Designing an antibody against NFATC1

A histidine on a strand of bovine NFATC1, ringed by antibody tyrosines and a tryptophan, marks this binding site. Around it lie an arginine, several glutamates and a mix of small polar and nonpolar side chains.

The target sequence is: PSLPALDWQLPSHSGPYELRIEVQPKSHHRAHYETEGSRGAVKASAGGHPSVQLHGYVESEPLTLQLFIGTADDRLLRPHAFYQVHRITGKTVSTASHEAVVCSTKVLEIPLLPENNMRATIDCAGILKLRNSDIELRKGETDIGRKNTRVRLVFRVHIPQPNGRTLSLQVASNPIECSQRSA

The starting antibody Fv is: VH: QVQLQESGPGLVKPSETLSLTCTVSGGSISSYYVHWVRQAPGKGLEWLGVIYYSGSTDYNTPFTSRLTISVDTSKNQFSLKLSSVTAADTAVYYCARGGYRYDWSGYFDYWGQGTLVTVSS VL: EIVLTQSPDFQSVTPKEKVTITCRASQSIGSSIHWYQQKPDQSPKLLIKYASQSFSGIPSRFSGSGSGTDFTLTINSLEAEDAATYYCHQSSSLPYTFGQGTKLEIK

Structure prediction before any mutation:
């Protein structure tokens, strides 16, 4: 019954199912500190917002898409030590979402609906930069947050199987540069 | 059997805060998404907002500055507060379940019986 | 915001007749539409979810159809207890919205 840890490596494709990012985020998103105003939701290069679709799912029950901020430059994909996802609300957002915390990592939960072909538009996600005093380092990590400014959006879905087990898929976006000083 | 019941003062003065609770029996609310819907006398249904199991909320646009929806899991209750009320806020107020964690059902399967709140001097 | 427009606003009907109520969305909502019945002084009661799926315990005379922008609730053999106001409701995007309602009365 327990779901895979966020640093477990998961495939994007298994059996009939594939979790795919249909519209990638822009390569740059200016993150904000908690003490600043929000910089808004992550956008796509051609306008609009990223989108994610689960292919091969033919059941009628909605599923939950998880989103967290992951590393871009590490050998293994894992939750980013210096950035967290931030929930965006307001009149410009049409996609429902809510926040959860998994082992100190903020995760957005977003519906994947059969009536929308299991496709979600990610208009509800921004990126928060943690202050150095708030950073919880994992074993083997160093505190070089000023230079570790690239992230990826990491999406997961957990698909119940007839046998009672759960099939878990993960896909990560193209890297996003979050530094404000980059020119 | 899950049941929802609204309660609160039936009369509220203009400019004051309307405050209601939704008490749930027959189930644990720890995973519920609860919506608030109102209906002015002789009028249709108006969605006000939702609170998710996590405490996150979404509000209908006209209410974002005046509406607060909250949950108290120790009392198995949801609450609605609407500030700065006017006569236009006179309505029957309903709470309804519209999904739960990992079930993004958008339909409202359980409704409270509703409570009339009149805004009058 | 997605506007739902029901038709008709009001209909006086005879028992045993077939009744059709329509709901049109201002933009495509797939099948994310739900139908409720509200009798006088009562809470709404869910009849049909996701355009065509009957909710548990709902009489088979109630059915729904449609996809995209045009949706229909059908009562195939009206009974006296079906006198009520009927609402469609979309859950495709925030904010959720309802149609203005269709009141059915028995002749």
């Amino acid at each position: 019954p327990s779901l895979p840890a966020l640093d477990w490596q998961l495939p994007s494709h298994s059996g009939p199912y594939e979790l795919r990012i249909e519209v990638q985020p822009k390569s740059h998103h200016r993150a904000h500190y908690e003490t600043e105003g929000s910089r808004g939701a992550v956008k796509a290069s051609a306008g609009g917002h990223p989108s994610v679709q689960l292919h091969g799912y033919v059941e009628s029950e909605p599923l939950t898409l998880q989103l967290f901020i992951g590393t871009a430059d590490d050998r293994l994909l894992r939750p980013h030590a210096f950035y967290q996802v931030h929930r965006i609300t307001g009149k410009t957002v049409s996609t429902a979402s809510h926040e959860a915390v998994v082992c100190s990592t903020k995760v957005l939960e977003i519906p994947l609906l059969p009536e929308n072909n299991m496709r979600a538009t990610i208009d509800c996600a921004g990126i928060l930069k943690l202050r150095n005093s708030d950073i919880e380092l994992r074993k083997g990590e160093t505190d070089i947050g000023r230079k570790n400014t690239r992230v990826r959006l990491v999406f997961r879905v957990h698909i119940p199987q007839p046998n009672g087990r759960t099939l878990s898929l993960q896909v990560a976006s193209n890297p996003i540069e979050c530094s404000q000083r980059s020119a | 059997q899950v049941q929802l019941q609204e309660s609160g003062p039936g009369l509220v003065k203009p400019s004051e805060t309307l405050s209601l609770t939704c008490t749930v029996s027959g189930g644990s609310i720890s995973s519920y998404y609860v919506h608030w819907v109102r209906q002015a006398p002789g009028k249709g249904l108006e969605w006000l907002g939702v609170i998710y199991y996590s405490g996150s909320t979404d509000y209908n646009t006209p209410f974002t500055s005046r509406l607060t929806i909250s949950v108290d899991t120790s009392k198995n209750q949801f609450s609605l507060k609407l500030s700065s009320v006017t006569a236009a806020d006179t309505a029957v107020y309903y709470c309804a379940r519209g999904g739960y964690r990992y079930d993004w059902s958008g339909y409202f399967d359980y409704w409270g019986q509703g409570t009339l709140v009149t805004v009058s001097s | 915001e997605i506007v739902l427009t029901q038709s008709p606003d009001f209909q006086s009907v005879t028992p045993k007749e077939k009744v059709t109520i329509t709901c049109r969305a201002s933009q495509s909502i797939g099948s994310s539409i739900h139908w409720y019945q509200q009798k006088p002084d009562q809470s709404p009661k869910l009849l049909i979810k996701y355009a065509s799926q009957s909710f548990s315990g709902i009489p088979s005379r109630f059915s729904g159809s449609g996809s995209g922008t045009d949706f229909t609730l059908t009562i195939n053999s009206l009974e006296a207890e079906d006198a009520a106001t009927y609402y469609c409701h979309q859950s495709s995007s925030l904010p959720y919205t309802f149609g203005q309602g269709t009141k059915l009365e028995i002749k």

Residues are numbered sequentially along each chain, not by an antibody convention. Every structure and outcome here is computed, and none is measured. Each candidate is compared with the reference, the best design so far, beginning with the starting antibody.

1. Heavy-chain S56, in CDR-H2, lies against target R87 and H98 and hydrogen-bonds to the backbone of target E99. Is S56D predicted to be an improvement or a regression in binding? A large improvement, and this candidate becomes the reference. The aspartate keeps the same partners, while heavy-chain S54 leaves target H98. A negative charge near target R87 is a plausible reason, although no salt bridge from it appears.

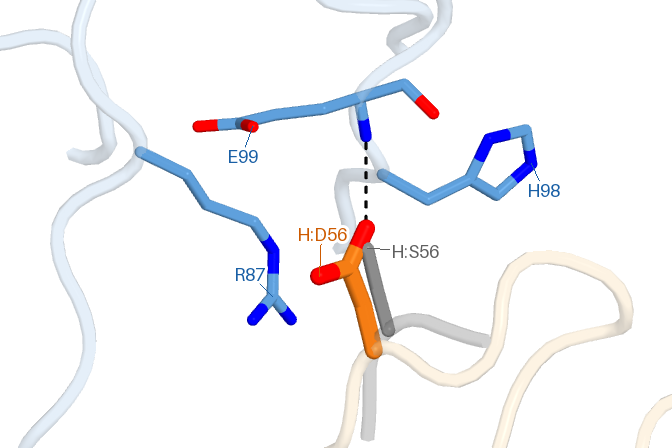
Heavy-chain S56D is shown with the old side chain gray, the new one orange, and target R87, H98 and E99 blue. Only one of the repeated predictions is pictured each time, with dashes for its possible hydrogen bonds; some don't hold up in repeat predictions, and the text doesn't count them.

2. Take heavy-chain S105R with light-chain S32N, Q53K, S92Y and Y96W. Light-chain S32 hydrogen-bonds to target E115, light-chain S92 grazes target N116, and the others have no steady partner. Does the prediction favor or disfavor complex formation? It favors it, and all five swaps carry forward. Light-chain N32 hydrogen-bonds to target N116, light-chain Y92 rests against that asparagine, and light-chain K53 forms a salt bridge with target E115. Fuller engagement of this polar loop probably helps, but no swap is isolated.

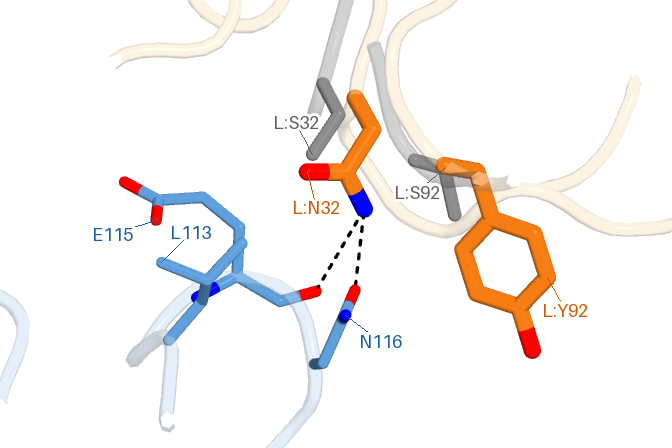
Light-chain S32N and S92Y appear beside target L113, E115 and N116.

3. Now consider heavy-chain Y102T with light-chain G30Y and S91Y. Only the heavy-chain tyrosine, in CDR-H3, reaches the target, brushing its P62, T64 and E109. Would these swaps hurt the predicted grip? No, it holds about steady, and the reference stays. Light-chain Y91 meets target L113 and hydrogen-bonds to target E115, while light-chain Y30 skims the same loop. However, heavy-chain Y33 loses target H98 and heavy-chain R101 loses target E109, so gains and losses may cancel.

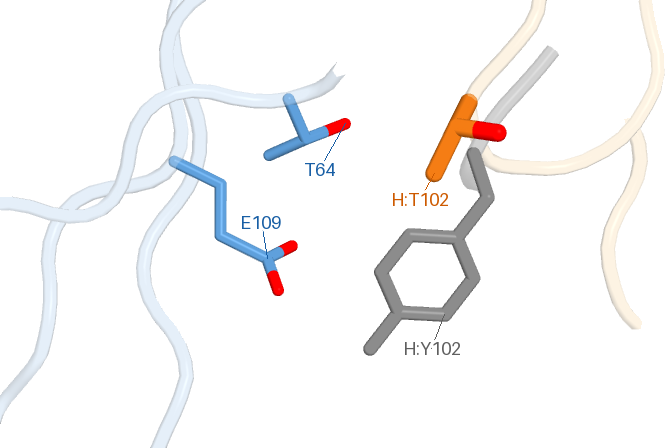
Heavy-chain Y102T is drawn with target T64 and E109.

4. Suppose heavy-chain Y102T comes instead with heavy-chain T61D, at a framework position touching target K91. How does the predicted interaction change? It is slightly diminished, and neither swap is kept. The aspartate touches target K91 without forming a salt bridge. Heavy-chain R101 again loses its bridge to target E109, and heavy-chain Y33 no longer rests on target H98, which suggests that the shared threonine swap disturbs its neighbors.

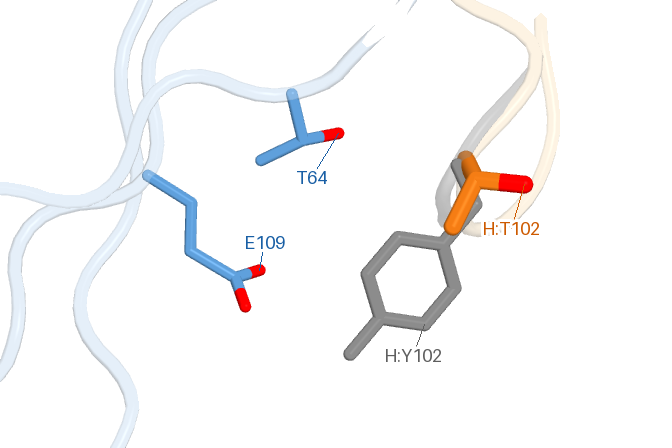
Target T64 and E109 are shown near heavy-chain Y102T.

5. Heavy-chain Y107A and Y110I and light-chain S91Y all replace CDR3 residues with no steady target contact. Does predicted binding drop? Yes, sharply, and the reference stands. The antibody cannot be placed reliably, so contacts offer no explanation. Since light-chain S91Y is tolerated in candidate 3, suspicion falls on the lost heavy-chain tyrosines, which may support the shape of CDR-H3.

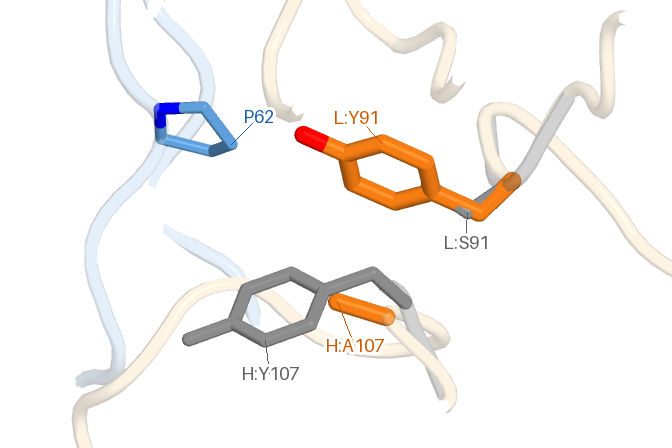
Light-chain S91Y and heavy-chain Y107A appear with target P62, the reference overlaid on the candidate's pose.

6. Heavy-chain Y52 leans on target H98, and heavy-chain Y102 brushes target P62, T64 and E109. With Y52M and Y102R, is the modelled complex more or less stable? Far less stable, and the swaps are dropped. No dependable binding orientation emerges. Losing an aromatic ring beside the histidine could be responsible, as could adding a long, charged side chain to CDR-H3.

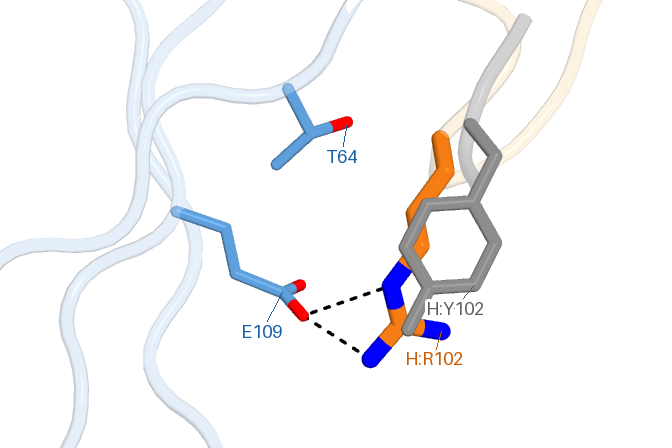
Heavy-chain Y102R is shown with target T64 and E109.

7. Heavy-chain V34W and light-chain G30Y and S91Y alter positions that have no lasting hold on the target. Should we expect better or worse binding? Better, and this is the new reference. Light-chain Y91 lies against target L113 and E115, hydrogen-bonding to the latter, and light-chain Y30 grazes target E115 and N116. Heavy-chain W34 stays off the target, while heavy-chain Y102 engages target H98 and E109. The salt bridges from heavy-chain R101 and light-chain K53 disappear, so added packing may outweigh them.

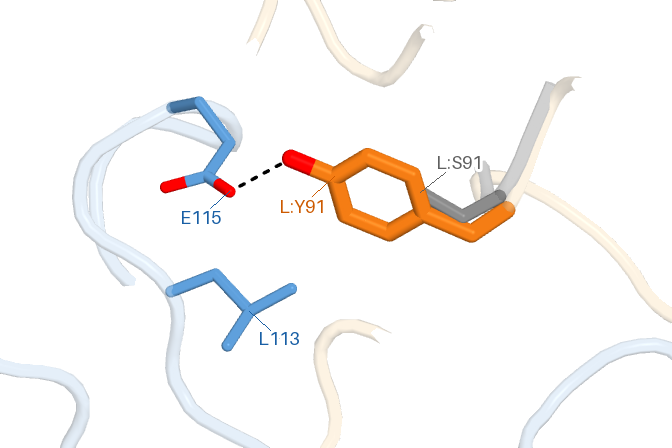
Light-chain S91Y is drawn beside target L113 and E115.

8. Heavy-chain W34V and light-chain Y91S reverse two of those swaps, removing a tryptophan with no target partner and the tyrosine on target L113 and E115. Is complex formation favored or disfavored in the prediction? Neither, so the reference is unchanged. The serine loses the loop, but light-chain N32 and Y50 pick up target E115, and heavy-chain R101 regains its salt bridge. This is candidate 2 plus light-chain G30Y, which points to that tyrosine as useful, though its faint contacts hardly explain why.

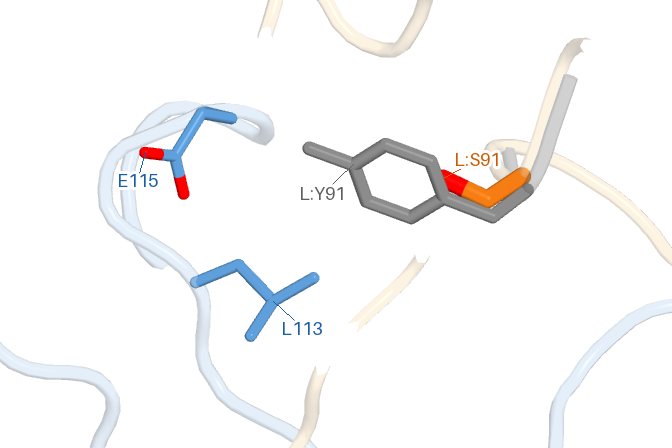
Light-chain Y91S appears with target L113 and E115.

9. Consider heavy-chain S54T, D56Y and W104N with light-chain N32H. The old heavy-chain residues all touch target H98; the aspartate also meets target R87 and E99, and the tryptophan spans target T64, A96, S97 and E109 through P111. Light-chain N32 hydrogen-bonds to target N116. Would the predicted grip suffer? Yes, greatly, and nothing is kept. The pose is too uncertain to read. Losing the aspartate that helps in candidate 1 is one likely cost, but the swaps cannot be separated.

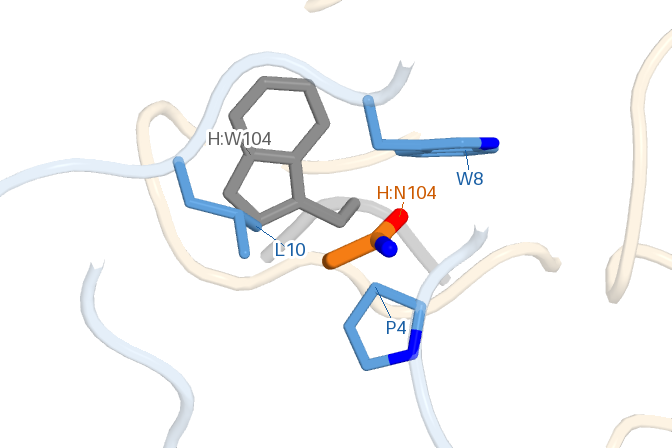
Heavy-chain W104N appears with target P4, W8 and L10, the reference overlaid on the candidate's pose.

10. Heavy-chain Y52T and S54R change neighbors of target H98. With them, light-chain Y91N replaces the ring on target L113 and E115, and light-chain S93H a serine that just reaches target S94. What happens to the computed interaction? It is greatly diminished, and the reference remains. No trustworthy contacts emerge. As in candidate 6, heavy-chain Y52 is gone, hinting that its ring matters, though the arginine might also crowd the histidine.

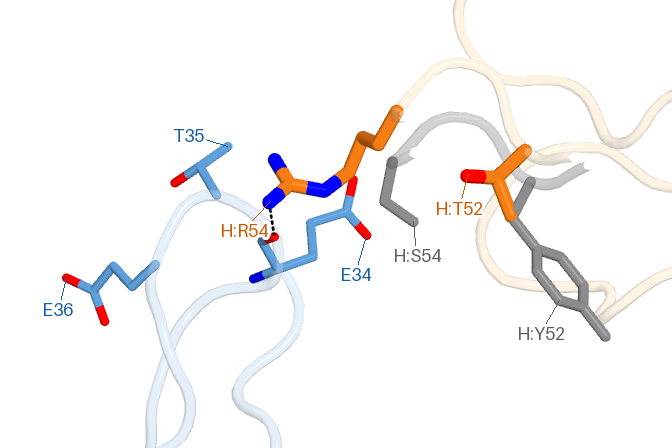
Heavy-chain S54R and Y52T appear with target E34, T35 and E36, the reference overlaid on the candidate's pose.

11. Now combine heavy-chain W34V and T61Y with light-chain Y30G. The old tryptophan has no target partner, the threonine touches target K91, and the tyrosine skims target E115 and N116. Does predicted binding fall? Yes, and the candidate is set aside. Heavy-chain Y61 adds a hydrogen bond to the backbone of target K91, while light-chain G30 only grazes target E115. Because heavy-chain W34V is tolerated in candidate 8, losing light-chain Y30 is a reasonable suspect, though the framework swap may contribute.

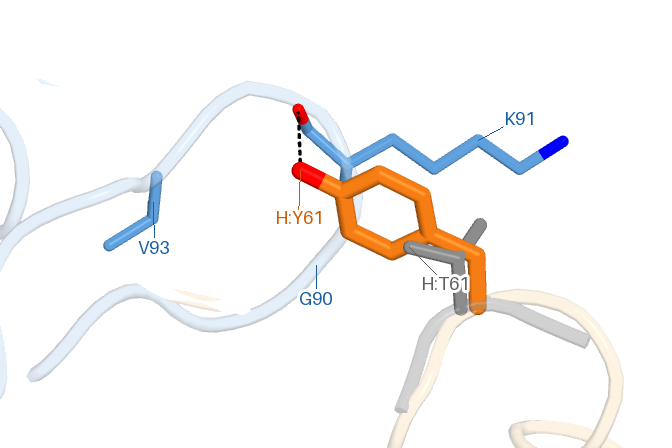
Heavy-chain T61Y is shown with target G90, K91 and V93.

12. Pair the same heavy-chain W34V and light-chain Y30G with light-chain K53R, whose lysine now has no steady target contact. Is the complex expected to be more or less stable? Less stable, so the reference holds. The arginine only brushes target S60 and E115, and heavy-chain S54 and Y102 slip off target H98. The recurring loss strengthens the case for light-chain Y30, possibly together with heavy-chain W34.

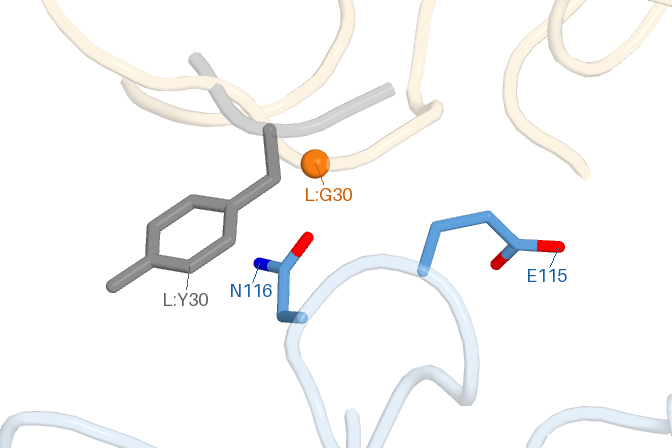
Light-chain Y30G is drawn beside target E115 and N116.

13. Take heavy-chain S31D, V50I, Y102S and G106M with light-chain Y50A. Heavy-chain Y102 lies against target T64, H98 and E109, hydrogen-bonding to the glutamate; light-chain Y50 grazes target E115; the rest have no steady contact. Is predicted binding improved or set back? Slightly improved, and all five swaps enter the reference. Heavy-chain S102 hydrogen-bonds to target T64, and light-chain W96 settles against target A96. The small hydroxyl side chain may suit the threonine, but indirect effects of the other swaps are equally possible.

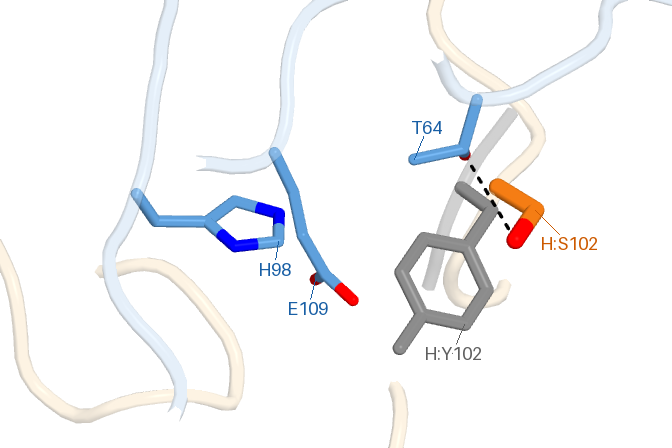
Heavy-chain Y102S appears with target T64, H98 and E109.

14. Heavy-chain W104 hydrogen-bonds to target T64 and covers target A96, H98 and E109 through P111, while light-chain Y30 skims target E115 and N116. Do W104V and Y30H favor or disfavor the modelled complex? Neither, and the reference stays. The valine touches only target P62 and P111, but light-chain H30 hydrogen-bonds to the backbone of target E115. Heavy-chain S54 replaces heavy-chain Y33 as a hydrogen-bond partner of target H98. These new bonds may offset the lost packing.

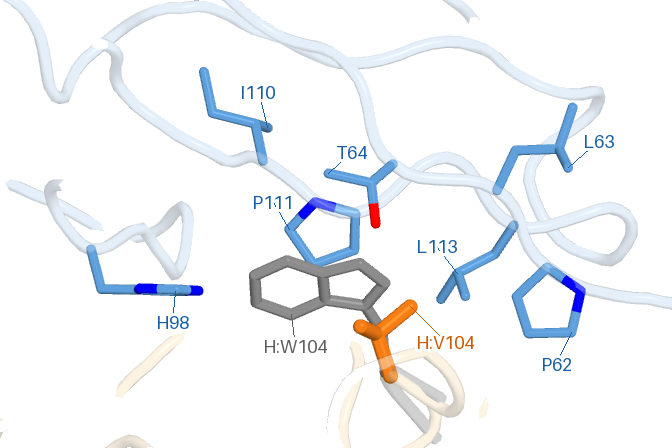
Heavy-chain W104V is shown among target P62, T64, H98, I110 and P111.

15. Consider heavy-chain S31 restored by D31S, together with heavy-chain Y33F and Y53F. The aspartate has no steady partner; both tyrosines lean on target H98, the first hydrogen-bonding to it and the second to target E109. Would this loosen the predicted grip? No, it holds about steady, and the reference is retained. The phenylalanines lose those hydrogen bonds but stay against the histidine, which gains a bond from heavy-chain S54. The rings seem to matter more than their hydroxyls.

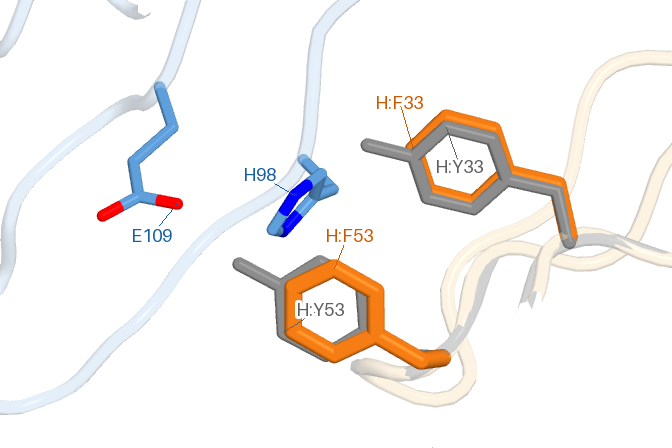
Heavy-chain Y53F and Y33F appear beside target H98 and E109.

The best design overall is candidate 13, with a confidently modelled interface and far better predicted binding than the start.

Its sequence is: VH: QVQLQESGPGLVKPSETLSLTCTVSGGSISDYYWHWVRQAPGKGLEWLGIIYYSGDTDYNTPFTSRLTISVDTSKNQFSLKLSSVTAADTAVYYCARGGYRSDWRMYFDYWGQGTLVTVSS VL: EIVLTQSPDFQSVTPKEKVTITCRASQSIYSNIHWYQQKPDQSPKLLIKAASKSFSGIPSRFSGSGSGTDFTLTINSLEAEDAATYYCHQYYSLPWTFGQGTKLEIK

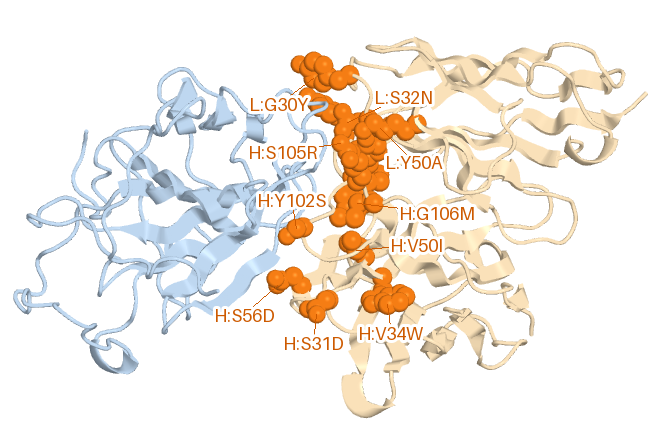
The whole final complex shows the target pale blue, the binder pale orange, and side chains that differ from the start as orange spheres.

What, then, does this target want? The predictions favor aromatic rings around target H98 at heavy-chain 33, 52 and 53, with phenylalanine acceptable at 33 and 53 and a small serine at 54. Beside target R87 they favor aspartate at heavy-chain 56, the clearest single gain, next to the salt bridge from heavy-chain D58.

In the best design, heavy-chain S102 and W104 hydrogen-bond to target T64, and heavy-chain R105 now pairs with target E115. The tryptophan packs broadly, though valine is tolerated alongside light-chain H30. Along the target loop from L113 to N116, the predictions favor light-chain asparagine at 32 and polar rings at 30 and 92, while tyrosine at light-chain 91 appears optional.

They disfavor combinations that remove heavy-chain Y52, replace heavy-chain D56 and W104 together, or strip out heavy-chain Y107 and Y110, even though those tyrosines have no steady contact with the target.